Scientist: How does a binder grip a surface where oily side chains sit right beside charged ones? That is the problem at this site on a DUF4065 domain-containing protein from Alphaproteobacteria.

The target sequence is: MSDFKIEEVINIIQDAGGKIVGRTRLQKIAYLLTATGLDGNFSFSYKHYGPFSETLASSAEIGALVGKLNEVQKQTSWGGTYSIYTADENAQEKDHSARSMLASIASDSNSIELELAATAVFLAYEGYEDAWEETAQRKPEKASPEHLENAKTLLKKLATVSVPRPLPTTLLN

The starting nanobody is: QLQLVESGGGLVQAGGSMRLSCAASRNVVGYSMGWHRQAPGKQRELVAKIFLGYLNYADSVKGRFTISRDNTKNTVYLQMNSLKVEDTAVYYCAALDTLHDNDYWGQGTQVTVSS

Here is the predicted structure of the unmutated complex.
């Protein structure tokens, strides 16, 4: 039995519709599931790109290496790389569960706006009085007025999902 | 901050063998290490990867290439046997720091397989 939580990563990919584009997107989806009480398998701390779980990252990498989930690396037009994660379709039936609704909304969102939204949620739980302002100060190149407005709209969409731990109301004005 | 330097590339005849080395500037025990290659006009592709004893190979190189690492030397190797002309590419060493979600790349080494 592996010490890694590969099946839990597969479940998150399946909740998102079977495909997640980007390591950062996988992390933020998993964080939002955790913050809302829909998942409890990963611990998150603040890193360069916001909330991050080392166990999640290791589990995804090993899951791909042993063939339990699929990862394809692609080059961006500017020379960087990104990953696309997919899971075998012989998985759980997709339905209207809170996990699948939340993961699908987050997976379909703009990656910058998802990062901003997840960062704001983390900072609100850390006790910052204005978590949106703190998010903008930490991410000045990503936090254009348009991206911040869309990240707030994204959080309002996520808040329509009935979850065990509601998102902080201070972020939803 | 982490530097990766590839060596061992060059010209080899089809059917031949070659070993690439990737020297890391510091300890990479917790890193997922890999070799990628890019042929002219094509996208970079994964060749082989190693993480915590787990291995993966591209289908095109299975049975011919072997990735290994020596953590005491901070070095990753790619043993390439039964080389084909289509193996001609620039080979890049890559390291993924799963603790910080950072990846690092070497500058590459040319492998040219002549018929």

Colleague: It has to cover the nonpolar parts without stranding a charge away from water. All the structures and binding outcomes here are computational estimates, and none has been measured. With each chain numbered sequentially, the nanobody's CDR1 and CDR2 loops face the target helix bearing Glu61, Ile62, Leu65 and Val66, while CDR3 reaches toward the target's Arg23 and Phe52.

Scientist: The first trial changes leucine 99 to glutamate in the binder's CDR3. Does that variant outperform the starting design?

Colleague: Yes, it is predicted to, and it becomes the current lead. Leu99 rests against the target's Glu54, and so does Glu99, which brings like charges close together. That would normally be a cost, so these contacts don't explain the gain.

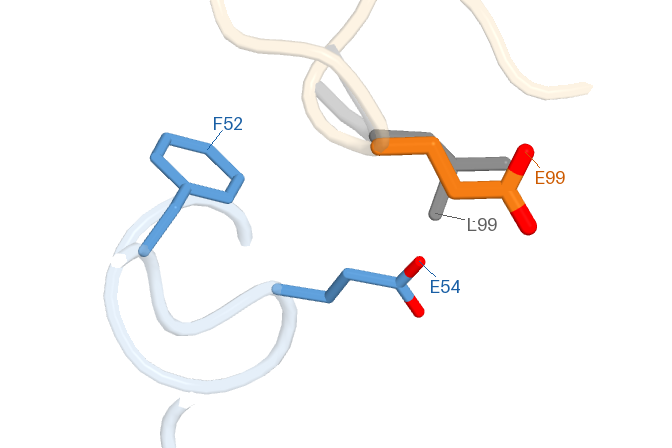
Leucine 99 to glutamate near target Phe52 and Glu54, with the old side chain gray, the new one orange and target residues blue. Throughout, dashed lines are the polar contacts of just the one model drawn; only those that persist from model to model count as bonds in the text.

Scientist: How would you describe the impact of leucine 52 to isoleucine, in CDR2?

Colleague: Negative, the prediction says. Leu52 lies against the target's Phe4, whereas Ile52 only grazes its Ile62. The pose shifts and CDR3 contacts rearrange too. Isoleucine branches closer to the backbone, which may suit this loop poorly.

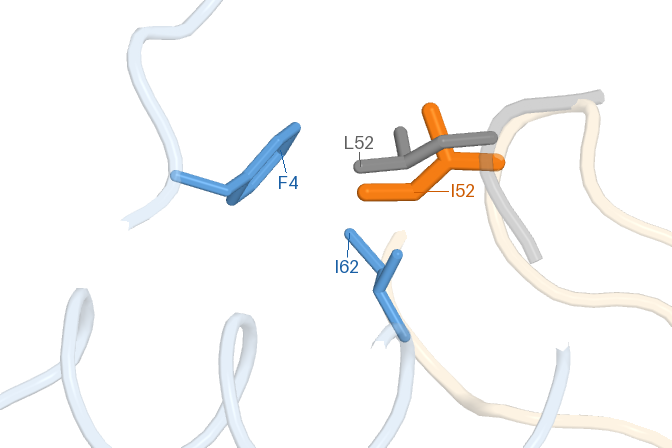
Leucine 52 to isoleucine, with target Phe4 and Ile62.

Scientist: Briefly, what does glutamate 99 to asparagine do to binding?

Colleague: It impairs predicted binding, so Glu99 stays. Asparagine is shorter and uncharged, but the variant has no reliable modelled placement to compare with glutamate's position beside target Glu54, so the cause remains open.

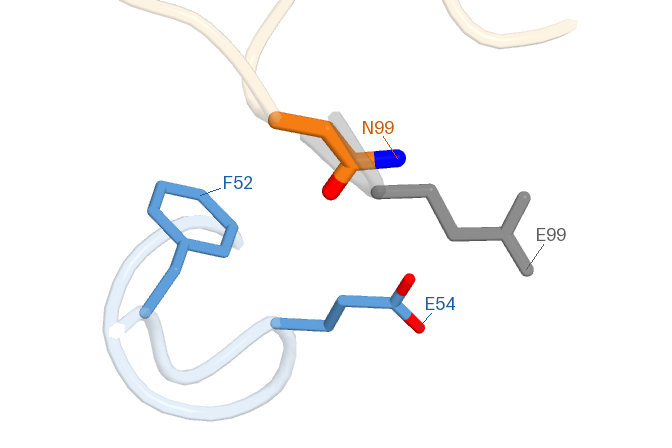
Glutamate 99 to asparagine, with target Phe52 and Glu54.

Scientist: Is histidine 100 to arginine, also in CDR3, bad news?

Colleague: Yes, computed binding suffers. His100 only brushes the target's Lys47 and Phe52. Arg100 settles against target Tyr49, but the binder's Asn56 loses its hydrogen bond to the backbone of target Leu65. That distant loss may outweigh the local gain.

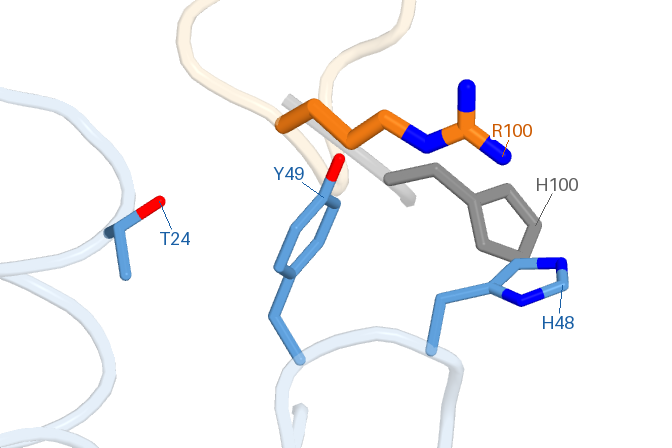
Histidine 100 to arginine, with the old binder laid onto the new pose beside target Thr24, His48 and Tyr49.

Scientist: Is lysine 49 to tyrosine, in CDR2, likely to strengthen binding?

Colleague: No, it is expected to weaken it greatly. Lys49 forms salt bridges with the target's Glu61 and Glu71 and leans on its Leu65, while the tyrosine variant cannot be placed with confidence. Lysine's hydrocarbon stem and positive tip probably suit this mixed surface as a neutral ring cannot.

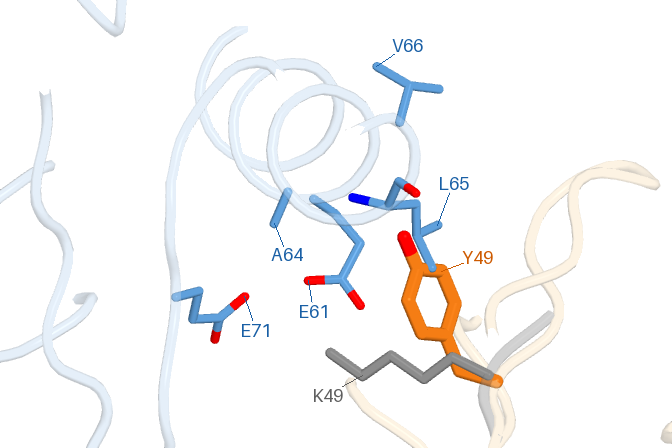
Lysine 49 to tyrosine, laid onto the earlier pose beside target Glu61, Leu65 and Glu71.

Scientist: Does changing threonine 98 to leucine, in CDR3, beat the current lead?

Colleague: Yes, in the prediction, and it becomes the current lead, with Glu99 retained. Thr98 touches the target's Ala57, and Leu98 reaches its Glu61 as well. The longer nonpolar side chain plausibly fills the space better. Its neighbors may contribute too: binder Glu99 leaves target Glu54 for Lys47 and Phe52, and binder His100 meets target His48.

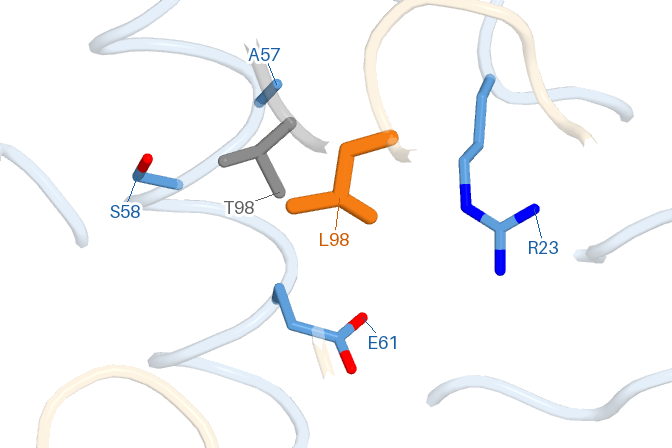
Threonine 98 to leucine, with target Arg23, Ala57, Ser58 and Glu61.

Scientist: What impact does tyrosine 54 to methionine have, in CDR2?

Colleague: A strongly negative one, as modelled. Tyr54 spans the target's Ile62, Leu65 and Val66, while Met54 keeps only Ile62. A broad ring seems to cover this nonpolar patch better than a slim, flexible chain.

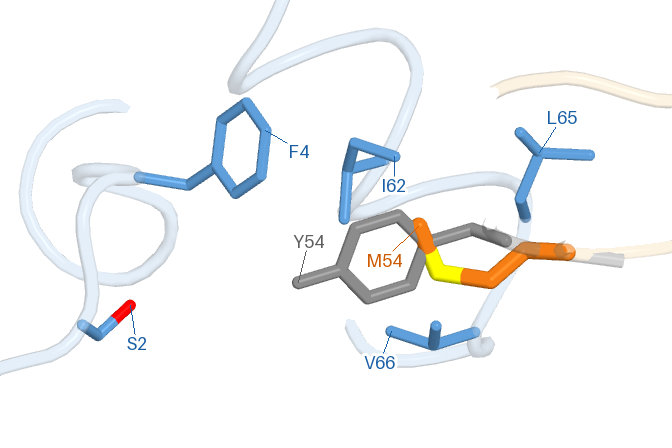
Tyrosine 54 to methionine, with target Ile62, Leu65 and Val66.

Scientist: In short, leucine 52 to tyrosine?

Colleague: No real effect is predicted, and Leu52 stays. Tyr52 gives up the target's Phe4 without finding a lasting partner, while binder Leu96 picks up target Gln73. The Phe4 contact thus looks dispensable, so losing it probably isn't the whole reason isoleucine fares worse.

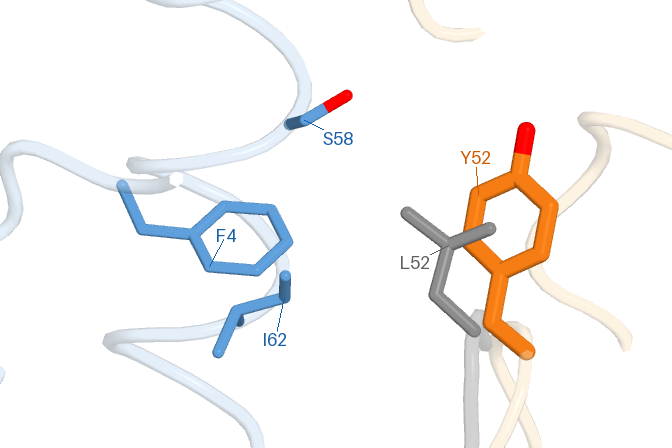
Leucine 52 to tyrosine, with target Phe4, Ser58 and Ile62.

Scientist: Frankly, is serine 32 to phenylalanine, in CDR1, bad news for binding?

Colleague: Yes, predicted binding suffers badly. Ser32 sits against the target's Glu61 and hydrogen-bonds to it. With phenylalanine, no dependable arrangement emerges. The ring cannot make that bond and is probably too bulky for the space.

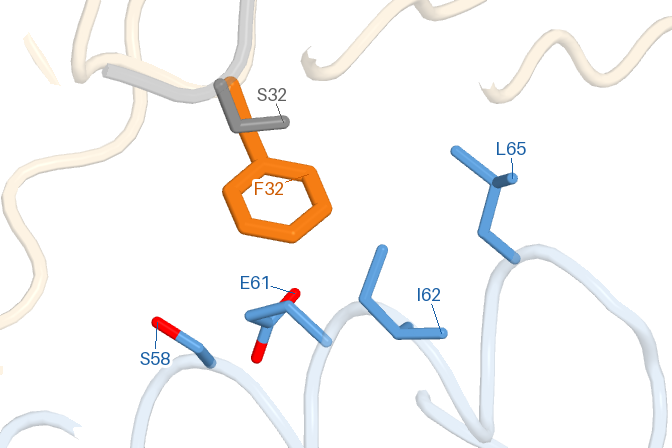
Serine 32 to phenylalanine, with target Ser58, Glu61, Ile62 and Leu65.

Scientist: Is phenylalanine 51 to leucine, in CDR2, likely to tighten binding?

Colleague: No, it is predicted to weaken it. Phe51 lies along the target helix, touching Ser58, Glu61, Ile62 and Leu65. Leu51 misses Ser58, and binder Glu99 slips back toward target Glu54. Leucine preserves the nonpolar character but apparently lacks the ring's reach.

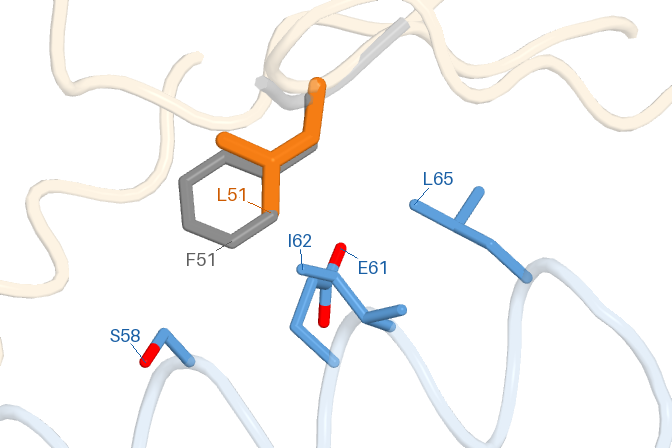
Phenylalanine 51 to leucine, with target Ser58, Glu61, Ile62 and Leu65.

Scientist: Does aspartate 101 to glutamate, in CDR3, outperform the current lead?

Colleague: No, they are computed to perform alike, so Asp101 remains. It forms a salt bridge with the target's Arg23. The longer Glu101 instead hydrogen-bonds to the backbone of target Arg23 and Thr24, and to the Thr24 side chain. One set of polar interactions seems to compensate for the other.

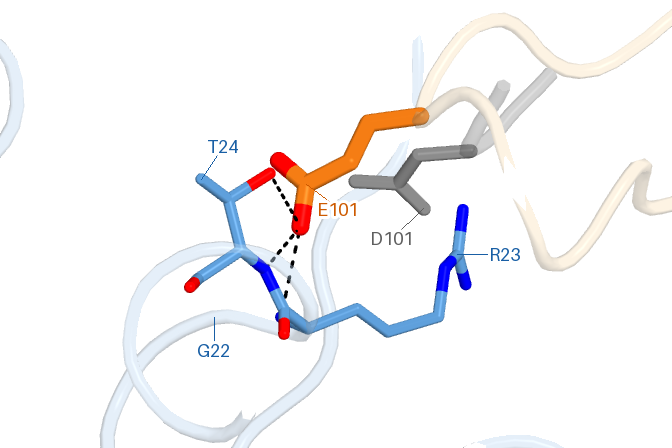
Aspartate 101 to glutamate, with target Gly22, Arg23 and Thr24.

Scientist: How would you describe the effect of tyrosine 54 to arginine?

Colleague: Severely negative, by prediction. Where tyrosine covers the target's Ile62, Leu65 and Val66, the arginine variant finds no convincing fit. Those side chains offer nothing to a charge, and together with methionine's result this suggests a need for a broad, uncharged surface.

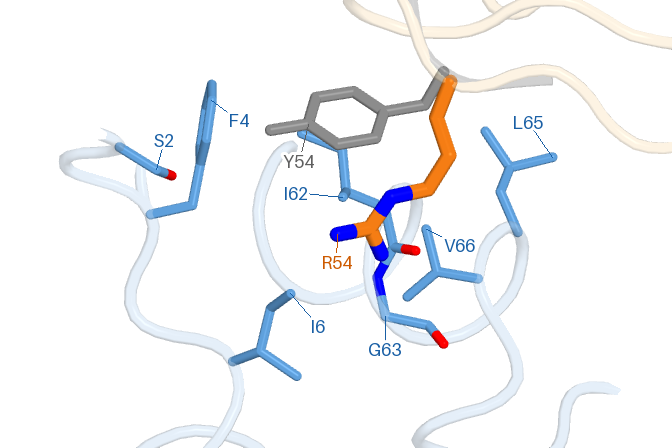
Tyrosine 54 to arginine, laid onto the earlier pose beside target Phe4, Ile62, Leu65 and Val66.

Scientist: Briefly, phenylalanine 51 to lysine and binding?

Colleague: It sharply impairs modelled binding. The ring that lies along the target helix is gone, and the variant's placement is uncertain. Although target Glu61 is nearby, putting a charge against the target's Ile62 and Leu65 probably costs more than any pairing could repay.

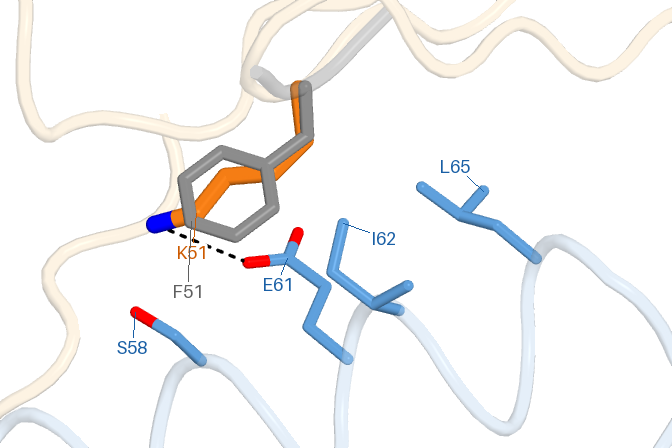
Phenylalanine 51 to lysine, with target Ser58, Glu61, Ile62 and Leu65.

Scientist: Does serine 32 to glutamate spell trouble?

Colleague: Yes, expected binding falls. Glu32 still touches the target's Glu61, but serine's hydrogen bond gives way to neighboring negative charges, which presumably repel. As with phenylalanine, a larger side chain that cannot donate that bond seems a poor exchange.

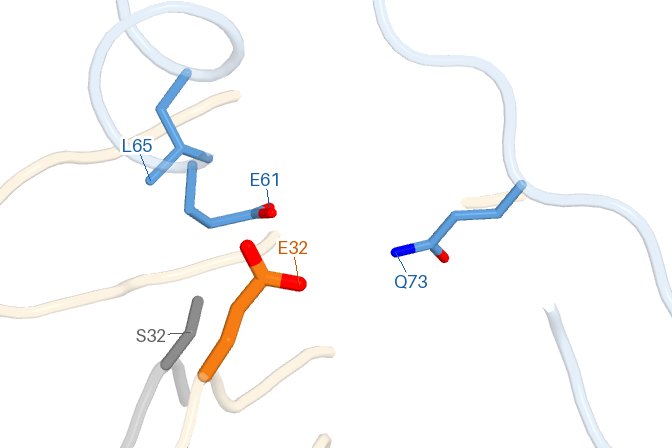
Serine 32 to glutamate, with target Glu61, Leu65 and Gln73.

Scientist: Is leucine 98 to asparagine likely to strengthen binding?

Colleague: No, a large drop is predicted. Asn98 leaves the target's Ala57 and Glu61 for its Phe52, and binder His100 loses target His48. Other new CDR3 contacts don't make up for it. Asparagine is close to leucine in size, so nonpolar character probably matters, which also fits leucine's advantage over threonine.

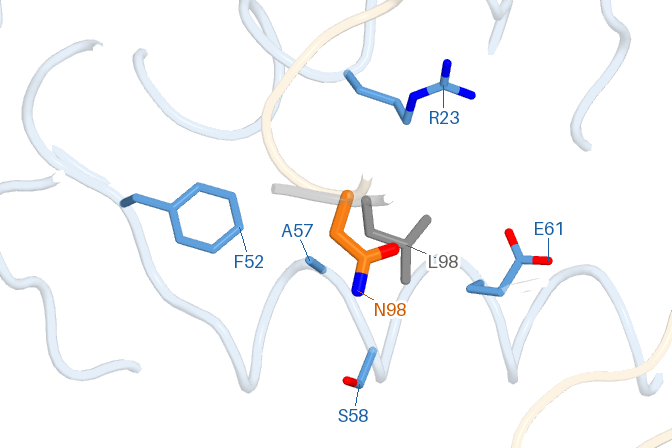
Leucine 98 to asparagine, with target Phe52, Ala57 and Glu61.

Scientist: Does the phenylalanine 51 to threonine variant outperform the current lead?

Colleague: No, it is predicted to fall far short. The variant has no trustworthy position on the target, so its contacts are unknown. Small, partly polar threonine probably cannot cover the stretch from target Ser58 to Leu65 as phenylalanine does. With leucine's smaller loss and lysine's large one, this suggests that both size and nonpolar character count here.

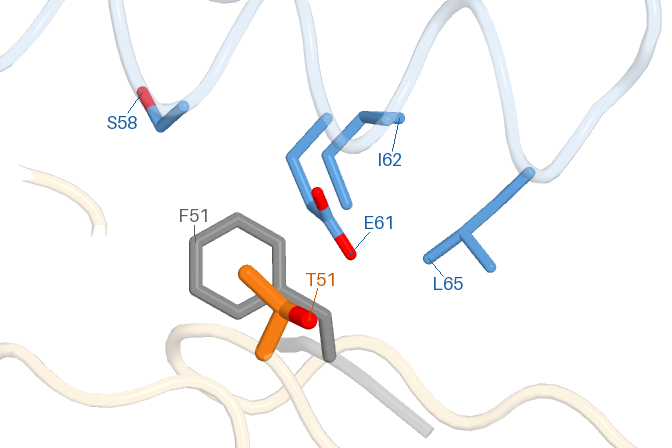
Phenylalanine 51 to threonine, with target Ser58, Glu61, Ile62 and Leu65.

Scientist: What is the impact of leucine 96 to phenylalanine, in CDR3?

Colleague: Negligible, as computed, so Leu96 stays. Leucine rests on the target's Arg23 and phenylalanine on its Gln73, while binder His100 trades target His48 for a backbone hydrogen bond to Arg23. The exchanges appear to balance.

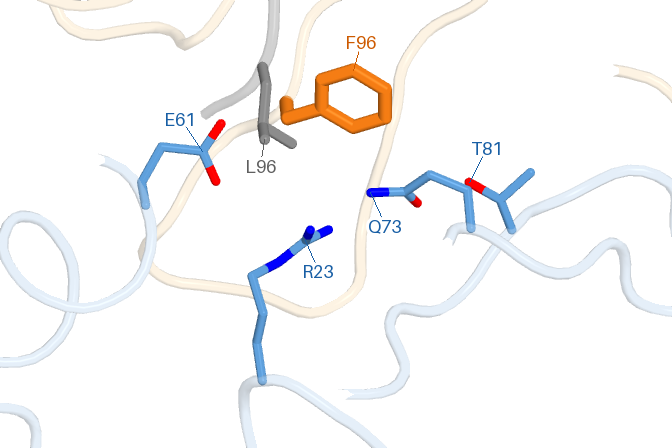
Leucine 96 to phenylalanine, with target Arg23, Glu61, Gln73 and Thr81.

Scientist: Briefly, histidine 100 to leucine and binding?

Colleague: It improves predicted binding and becomes the current lead. His100 touches the target's His48, while Leu100 lies against both its His48 and Tyr49. A nonpolar side chain plausibly suits those neighboring rings, enough to offset binder Phe51 losing touch with target Leu65. Arginine also reaches Tyr49 yet fares worse, so that contact alone seems insufficient.

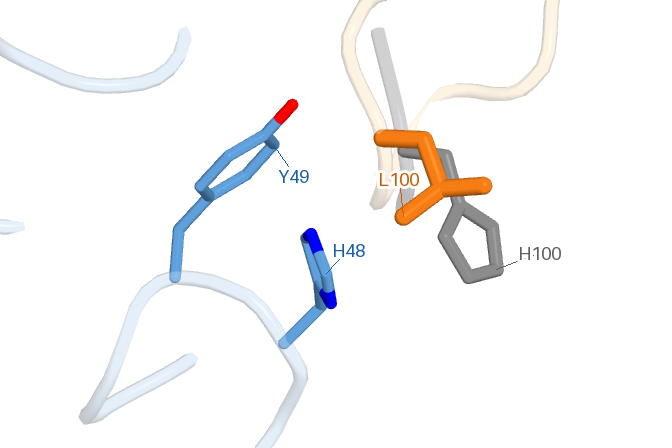
Histidine 100 to leucine, with target His48 and Tyr49.

Scientist: Which design comes out best overall?

Colleague: That last one, which carries three substitutions, all in CDR3: leucine 99 to glutamate, threonine 98 to leucine and histidine 100 to leucine. It is predicted to bind far better than the starting design, though confidence in its modelled interface is only moderate.

Its sequence is: QLQLVESGGGLVQAGGSMRLSCAASRNVVGYSMGWHRQAPGKQRELVAKIFLGYLNYADSVKGRFTISRDNTKNTVYLQMNSLKVEDTAVYYCAALDLELDNDYWGQGTQVTVSS

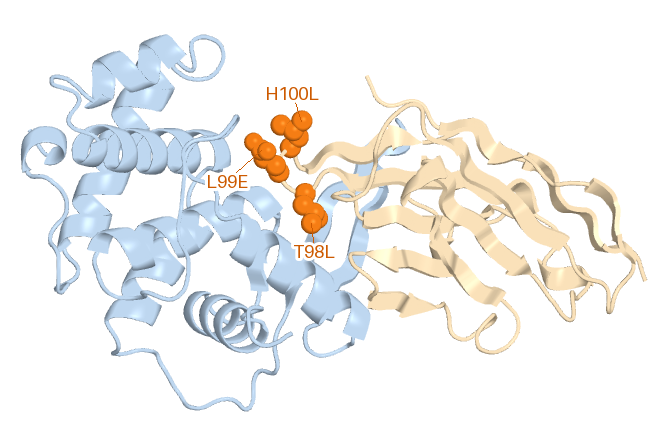
The whole final complex, with the target pale blue, the binder pale orange and the side chains that differ from the start as orange spheres.

Scientist: So what does this target want from a binder?

Colleague: The predictions favor aromatic rings at binder positions 51 and 54, covering the target helix around Ile62 and Val66. Beside them, target Glu61 is best served by a small hydrogen-bond donor, binder Ser32, and a positive partner, binder Lys49.

In CDR3, they favor leucine at 98, against target Ala57 and Glu61, and at 100, against target His48 and Tyr49. Glutamate is preferred at 99, where it ends up touching target Lys47 and Phe52 and hydrogen-bonding to the His48 backbone, though its initial advantage is unexplained. There is some freedom elsewhere on the binder: position 101 accepts either acidic residue near target Arg23, 96 accepts leucine or phenylalanine, and 52 tolerates tyrosine but not isoleucine.

The predictions argue against bulk or negative charge at 32, a neutral ring at 49, smaller or charged replacements at 51 and 54, polar side chains at 98, asparagine at 99 and arginine at 100.